The target is a putative gamma-carboxymuconolactone decarboxylase subunit, with the sequence: MTQSRRSKGLKMIAELYGDIGTEGLKTNAKLAPKLDEYISDFAYGDIYNRNSLTLQQKQIVTISSLITQGCVENELRIHIHGGLNAGLTEEQIIDICVHSLPYIGFPRVTNALETAHKVFEERKKK

The starting antibody Fv, numbered sequentially along its heavy (H:) and light (L:) chains, is: VH: EVQLVQSGAEVKKPGSSVKVSCKASGGSKSTIIISWVRQAPGQGLEWMGVIWIAFDDTNYAQKFQGRVTITADESTSTAYMELSSLRSEDTAVYYCARIGFRAGESDYIQYWGQGTLVTVSS VL: NFMLTQPHSVSESPGKTVTISCTRSSGSISDDPVQWYQQRPGSAPTTVIYDNNKRPSGVPDRFSGSIDSSSNSASLTISGLKTEDEADYYCQSLDDDDDIFVFGGGTKLTVL

Folding the sequences together gives this model.
Amino acid sequence: MTQSRRSKGLKMIAELYGDIGTEGLKTNAKLAPKLDEYISDFAYGDIYNRNSLTLQQKQIVTISSLITQGCVENELRIHIHGGLNAGLTEEQIIDICVHSLPYIGFPRVTNALETAHKVFEERKKK
Amino acid sequence: EVQLVQSGAEVKKPGSSVKVSCKASGGSKSTIIISWVRQAPGQGLEWMGVIWIAFDDTNYAQKFQGRVTITADESTSTAYMELSSLRSEDTAVYYCARIGFRAGESDYIQYWGQGTLVTVSS
Amino acid sequence: NFMLTQPHSVSESPGKTVTISCTRSSGSISDDPVQWYQQRPGSAPTTVIYDNNKRPSGVPDRFSGSIDSSSNSASLTISGLKTEDEADYYCQSLDDDDDIFVFGGGTKLTVL
Repeated sequence: MTQSRRSKGLKMIAELYGDIGTEGLKTNAKLAPKLDEYISDFAYGDIYNRNSLTLQQKQIVTISSLITQGCVENELRIHIHGGLNAGLTEEQIIDICVHSLPYIGFPRVTNALETAHKVFEERKKK
Repeated sequence: EVQLVQSGAEVKKPGSSVKVSCKASGGSKSTIIISWVRQAPGQGLEWMGVIWIAFDDTNYAQKFQGRVTITADESTSTAYMELSSLRSEDTAVYYCARIGFRAGESDYIQYWGQGTLVTVSS
Repeated sequence: NFMLTQPHSVSESPGKTVTISCTRSSGSISDDPVQWYQQRPGSAPTTVIYDNNKRPSGVPDRFSGSIDSSSNSASLTISGLKTEDEADYYCQSLDDDDDIFVFGGGTKLTVL
């Protein structure tokens, strides 16, 4: 039953992000060998497989962290998709952005809302 | 509505090889993990190996290491199992099987192909 | 590096309850969740229990699974036996050390 860190990580990525996640790993592996393994084994195999937070709660933390960092639009887009796949609603995604406002300011929040809007429109088309 | 469709039955001579295909449909391409299991006449199930198609990531049962090669074509979602140096004891039904997985649960064979009879006779 | 041992056959009458055992040779049954597969004659197997005691969609609740650490075994229990339950049943677990599937030898269930 106990699976390797890599196996657990790849399964988490596939569950949360589907093909977007797996293609991203392949790109990272091509550009920087081993980077895909750091992402799959450590970030998702070890960290995302800790069991005190639900998957939705983990996505809230991740999205909030990316909004705060700023200038990571591609990563934010992928993780908003992951949040919706984990069962967060569009309203909840919006509230994650707005709730951050007192702490990170309007520019980062409005950029995050623009990214969220693009994600919502992408999902309506398919 | 996941489906696994395998290639047809084959009759082979000892010493030759056989390649069985398994086309998966339904679900996301990134989730397709195909296991191969065989069953000799009147015998139980015997695991042979597995491939995660998206990553071309394989693992083989020790018994078959060196004789089995599992490959895939990601664009068609098709896995292949090739068994070489065939002997009469390799006569069996060969199944492909799709592994289901979800966070917090164990992996299991969620779907089975219809099976492919390979007969090895002199 | 463990084996799963099942009785070769069991039989029971329609409407009754049967239990099929699956005993692990080394390590703990609790370490690696057990799956159960049903194979009717001439057909591919189907999954009836996974993760020790969970049923896939469409499997009747008269199929149940359990484990017992004291006997180091898993059990498949089928209540309200029907003639359609006549099949071979296989347990399976993952060998954590080698990351391979381990199948039990199978049990032929006869419903008389």

All structures and binding outcomes described here are computed predictions, and none has been measured.

The mutant H:I33→T underperforms the starting design in silico by a wide margin. In CDR-H1, H:I33 only grazes target K11, and the threonine version cannot be placed on the target with confidence. So faint a contact hardly explains the loss, though the larger, nonpolar isoleucine may support the neighbouring loops. The starting design remains the incumbent.

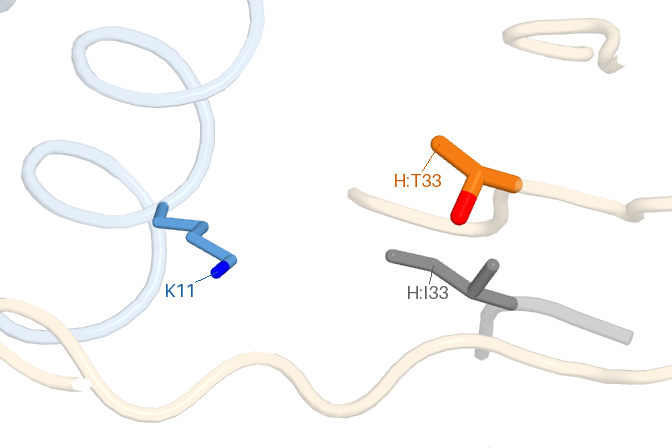
H:I33→T beside target K11, with the old side chain in gray, the new one in orange and target residues in blue. Throughout, dashed lines are the polar contacts of just the one model drawn; the discussion ignores those that don't recur across predictions.

Pairing H:W52→A with H:R102→H also gives a mutant that underperforms heavily in silico. H:W52 in CDR-H2 rests against target L10 and K11, while H:R102 in CDR-H3 just brushes target E15. No reliable pose emerges afterwards. Removing a large aromatic surface is the likelier cause, but the two replacements are not separated.

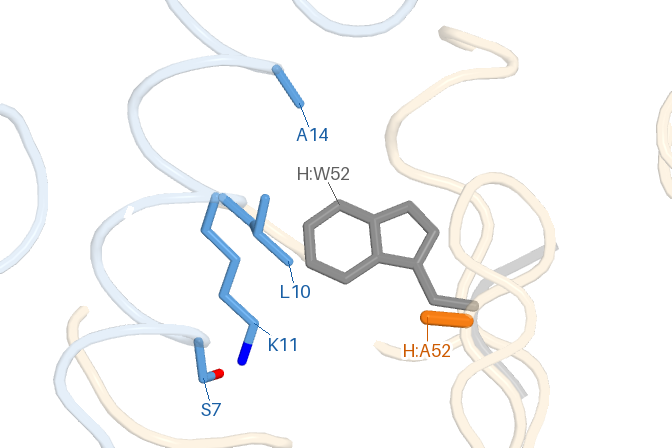
H:W52→A, overlaid on the earlier design's pose, with target S7, L10, K11 and A14.

With H:D57→Y and L:S30→T, the design underperforms the incumbent in silico. H:D57 in CDR-H2 lies just within reach of target R6, and L:S30 in CDR-L1 makes no lasting target contact. The mutant's binding mode is uncertain, so the contacts cannot assign the loss to either replacement.

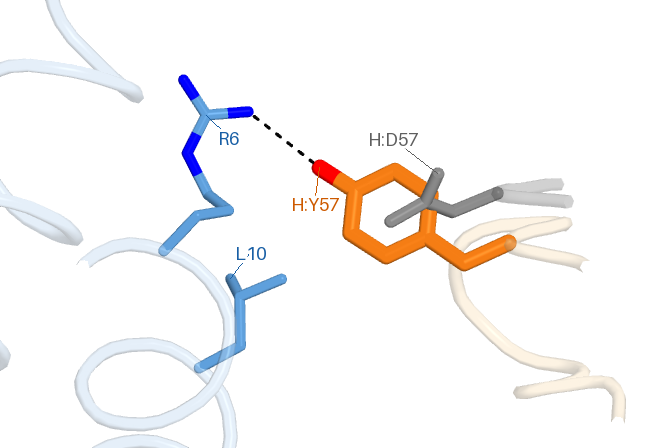
H:D57→Y with target R6 and L10.

H:K29→R together with L:L94→Y performs on a par with the incumbent in silico and is not kept. The CDR-H1 replacement preserves both the positive charge and a marginal contact with target D19. In CDR-L3, leucine packs against target M1, whereas tyrosine finds no steady partner.

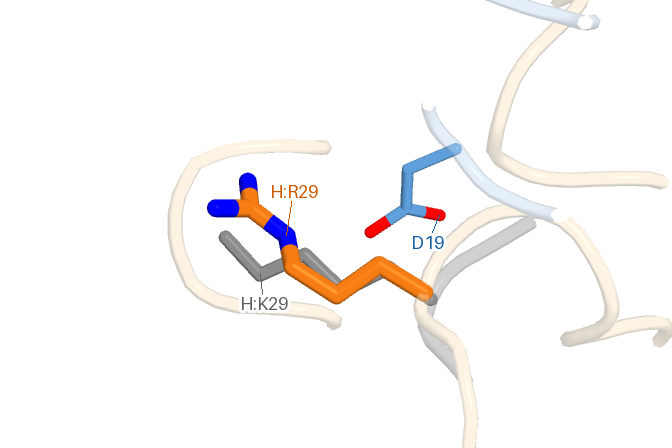
H:K29→R with target D19.

On its own, L:L94→Y again roughly matches the incumbent in silico, and the leucine stays. Packing against target M1 dwindles to a glancing touch with no evident cost, which suggests that this contact adds little to predicted binding.

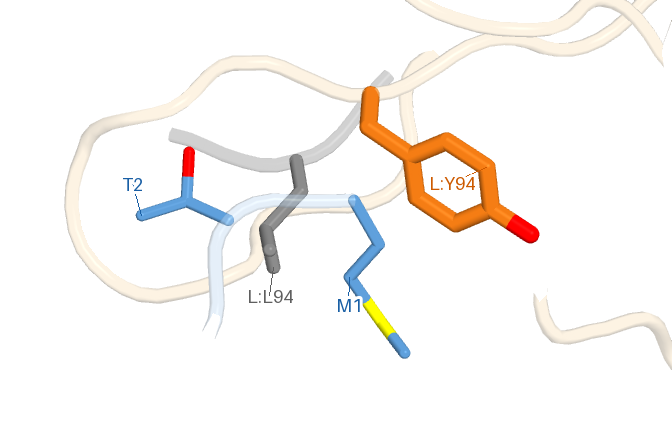
L:L94→Y with target M1 and T2.

The mutant carrying H:T31→R and L:I100→T outperforms the incumbent in silico, and both replacements are carried forward. Where H:T31 in CDR-H1 scarcely reaches target A14, the longer arginine lies against A14 and E15, and its positive charge may suit the glutamate. L:100 in CDR-L3 has no steady target contact with either side chain. The contacts point to the arginine, although no mutant isolates it.

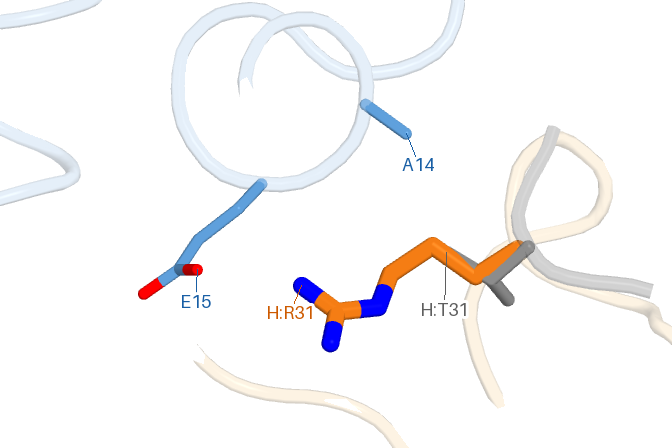
H:T31→R with target A14 and E15.

Combining H:S28→W and H:F101→Y makes the design underperform the new incumbent severely in silico. H:S28 in CDR-H1 only skims target D19 at this stage, while H:F101 in CDR-H3 sits against target K11 and A14. The mutant has no dependable pose. A hydroxyl could be hard to accommodate where the ring packs, or the bulky tryptophan could disturb its loop.

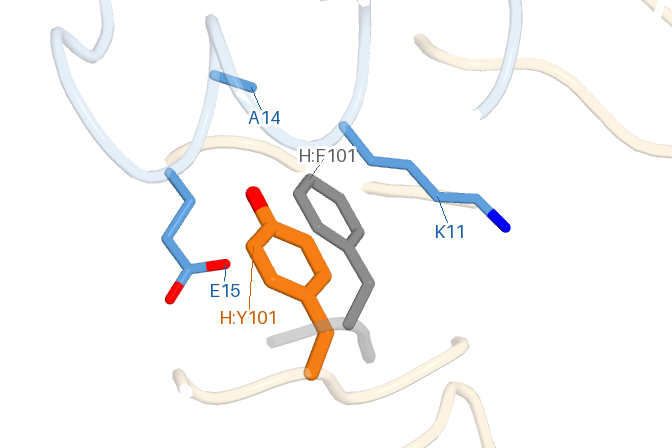
H:F101→Y with target K11, A14 and E15.

When H:F101→Y comes with H:A54→D instead, the mutant again underperforms greatly in silico. H:A54 in CDR-H2 makes a backbone hydrogen bond with target K26, but neither that bond nor the ring's packing on K11 and A14 can be followed in the poorly defined mutant complex. Two large losses now share the tyrosine, which casts suspicion on it without clearing either companion replacement.

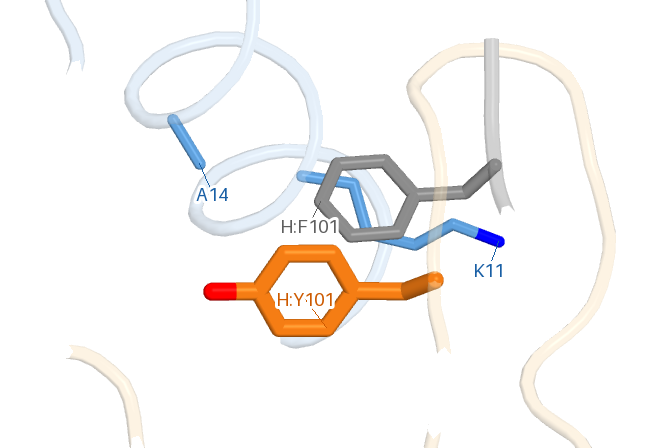
H:F101→Y with target K11 and A14.

H:F55→R plus H:A103→V underperforms sharply in silico. H:F55 in CDR-H2 covers target L10 and T22, and H:A103 in CDR-H3 packs against target M12 while making a backbone hydrogen bond with E15. The mutant does not settle into a credible pose. Arginine puts a charge on a largely nonpolar patch, and branched valine may crowd a close approach, so either could be responsible.

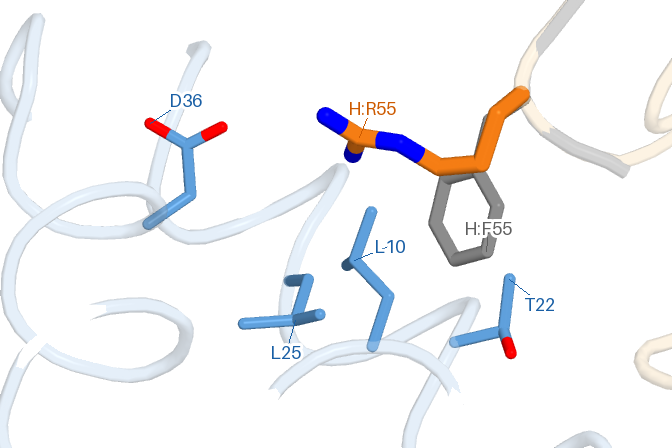
H:F55→R with target L10, T22, L25 and D36.

The single replacement H:R102→K leaves performance in silico about level and is not adopted. Lysine keeps the charge and, like arginine, only grazes target E15. H:R31 also stops packing against E15, so that particular contact appears dispensable here.

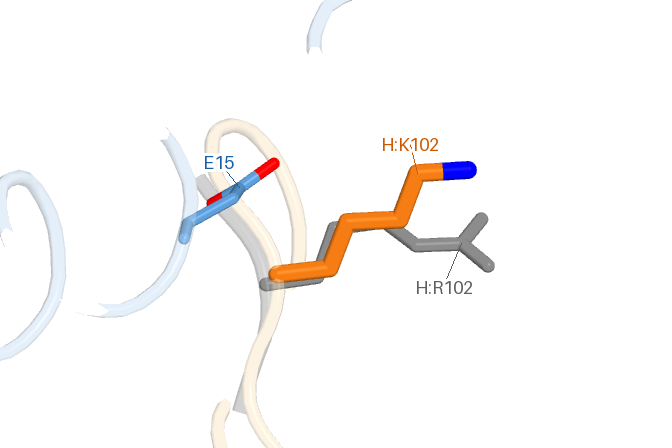
H:R102→K with target E15.

A mutant with H:A54→P and L:D98→L underperforms in silico. Proline retains the backbone hydrogen bond with target K26, and the CDR-L3 leucine gives up only a faint contact with target T2. These contacts do not explain the result. A constrained CDR-H2 backbone and an exposed hydrophobic side chain are both possible causes.

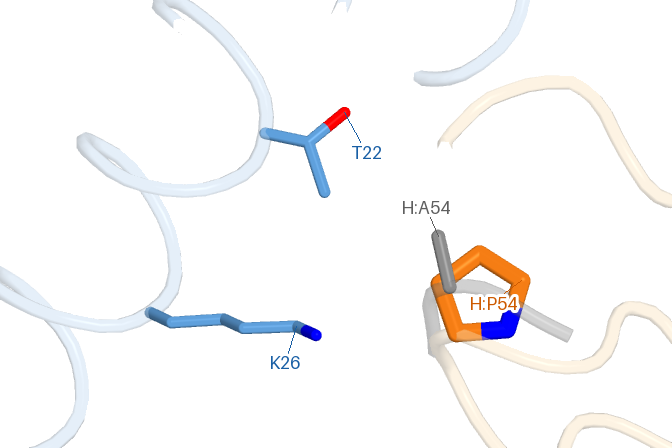
H:A54→P with target T22 and K26.

H:W52→F outperforms the incumbent in silico and takes its place. The smaller ring still packs against target L10 and K11, and the contacts around it shift. H:S30 now meets target G18, H:I33 packs against K11, and H:D57 reaches L10. In exchange, H:S30 loses its backbone hydrogen bond with target D19 and its packing on T22, and H:F101 comes away from A14. As the only replacement, phenylalanine earns the credit, plausibly because it keeps an aromatic face on the helix while letting its neighbours sit closer.

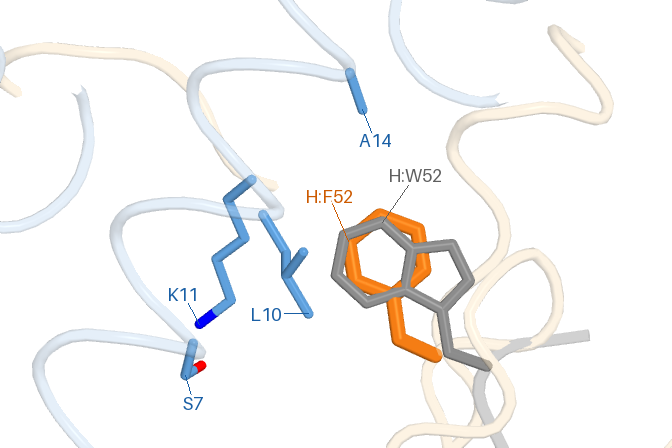
H:W52→F with target S7, L10, K11 and A14.

Against this incumbent, L:D99→Y underperforms in silico. The CDR-L3 aspartate hydrogen-bonds to target S7, whereas tyrosine leans on target M1 instead. A short polar link to the helix seems to be worth more than packing against the probably mobile end of the chain, in keeping with how little the M1 contact matters at L:94.

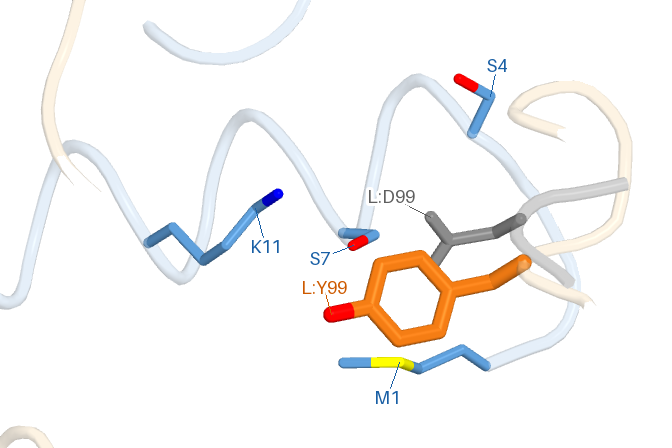
L:D99→Y with target M1, S4, S7 and K11.

Introduced together, H:F55→H and H:N59→Y underperform in silico. H:F55 now spans target L10, T22 and L25, and the smaller, more polar histidine keeps L10 and T22 but loses L25. Further along CDR-H2, tyrosine packs against target Q3, where asparagine has no steady contact. Elsewhere, H:S28 and H:S30 regain hydrogen bonds with target D19, H:F52 picks up S7, and H:R31 loses E15. The added contacts do not rescue the mutant, possibly because hydrophobic cover at H:55 matters more, though the tyrosine may share the blame.

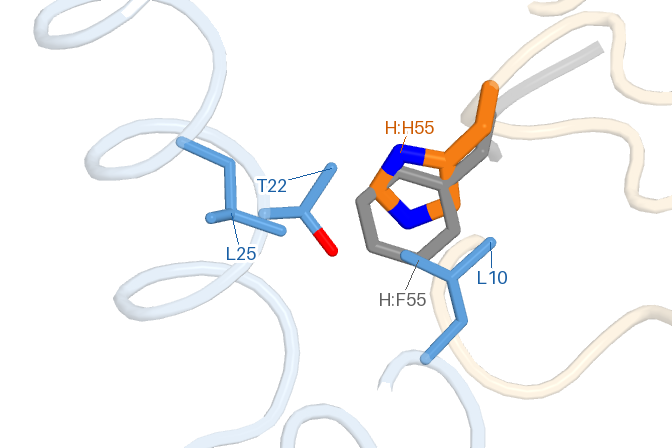
H:F55→H with target L10, T22 and L25.

The pair H:F101→R and L:D97→I underperforms drastically in silico. In the incumbent, H:F101 lies along target K11, and L:D97 in CDR-L3 shares a backbone-to-backbone hydrogen bond with target M1. No trustworthy arrangement is predicted for the mutant. Trading a nonpolar ring for a positive charge beside a lysine is a plausible cause, but an effect of the isoleucine cannot be excluded.

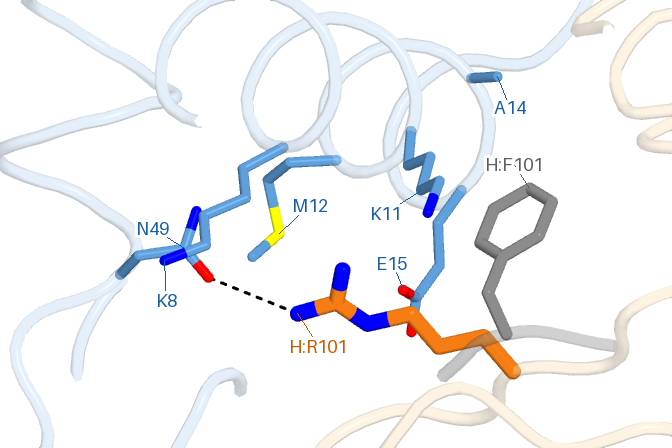
H:F101→R with target K8, K11, M12, A14, E15 and N49.

With H:D57→Y and H:G100→F, the mutant outperforms the incumbent in silico, and both replacements are kept. H:D57 forms a salt bridge with target R6 and packs against L10. Tyrosine gives up the charge pair but stretches across Q3, R6, S7 and L10 and hydrogen-bonds to Q3. H:N59 also gains packing on target Q3, while H:S30 loses its packing on D19, H:R31 its packing on A14, and H:A54 its backbone bond with K26. H:100 in CDR-H3 makes no steady target contact before or after, so any effect there is probably indirect. Because H:D57→Y also appears in an underperforming mutant, alongside L:S30→T and with H:W52 still present, its value may depend on its surroundings, and it cannot take sole credit.

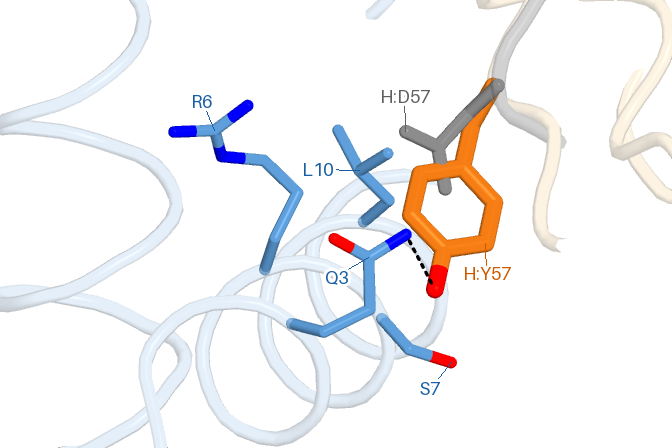
H:D57→Y with target Q3, R6, S7 and L10.

This mutant is the best of the series, with the sequence: VH: EVQLVQSGAEVKKPGSSVKVSCKASGGSKSRIIISWVRQAPGQGLEWMGVIFIAFDYTNYAQKFQGRVTITADESTSTAYMELSSLRSEDTAVYYCARIFFRAGESDYIQYWGQGTLVTVSS VL: NFMLTQPHSVSESPGKTVTISCTRSSGSISDDPVQWYQQRPGSAPTTVIYDNNKRPSGVPDRFSGSIDSSSNSASLTISGLKTEDEADYYCQSLDDDDDTFVFGGGTKLTVL

It carries H:T31→R, H:W52→F, H:D57→Y, H:G100→F and L:I100→T. It far outperforms the starting design in silico, and its interface is predicted with moderate confidence.

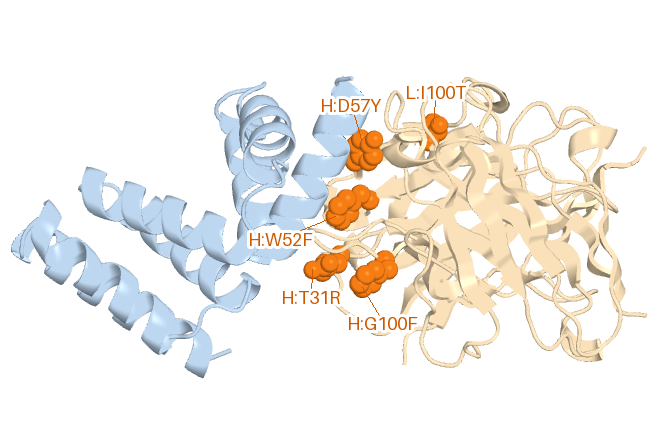
The whole final complex, with the target in pale blue, the binder in pale orange and the side chains that differ from the start as orange spheres.

The predictions favor a binder that lays aromatic side chains along the helical surface near the target's N-terminus. Phenylalanine is preferred to tryptophan at H:52, against target L10, K11 and A14. It also suits H:55, over L10, T22 and L25, and H:101, over K11 and A14. In that setting, and accompanied by H:F100, tyrosine at H:57 extends the cover toward target Q3. Isoleucine at H:33 against target K11, a small alanine at H:103 against M12 and a long arginine at H:31 by E15 complete the packing.

Acidic side chains supply much of the polar contact around this core. L:D99 hydrogen-bonds to target S7 and is favored over tyrosine. H:D107, H:E74 and L:D96 form modelled salt bridges with target K11, K26 and K8 respectively, although no mutant tests them. The predictions argue against threonine at H:33 and show no reward for pursuing target M1. On the less certain evidence of paired replacements, they also discourage removing the ring at H:52, placing polar or charged groups at H:55 or H:101, enlarging H:103, and putting aspartate or proline at H:54.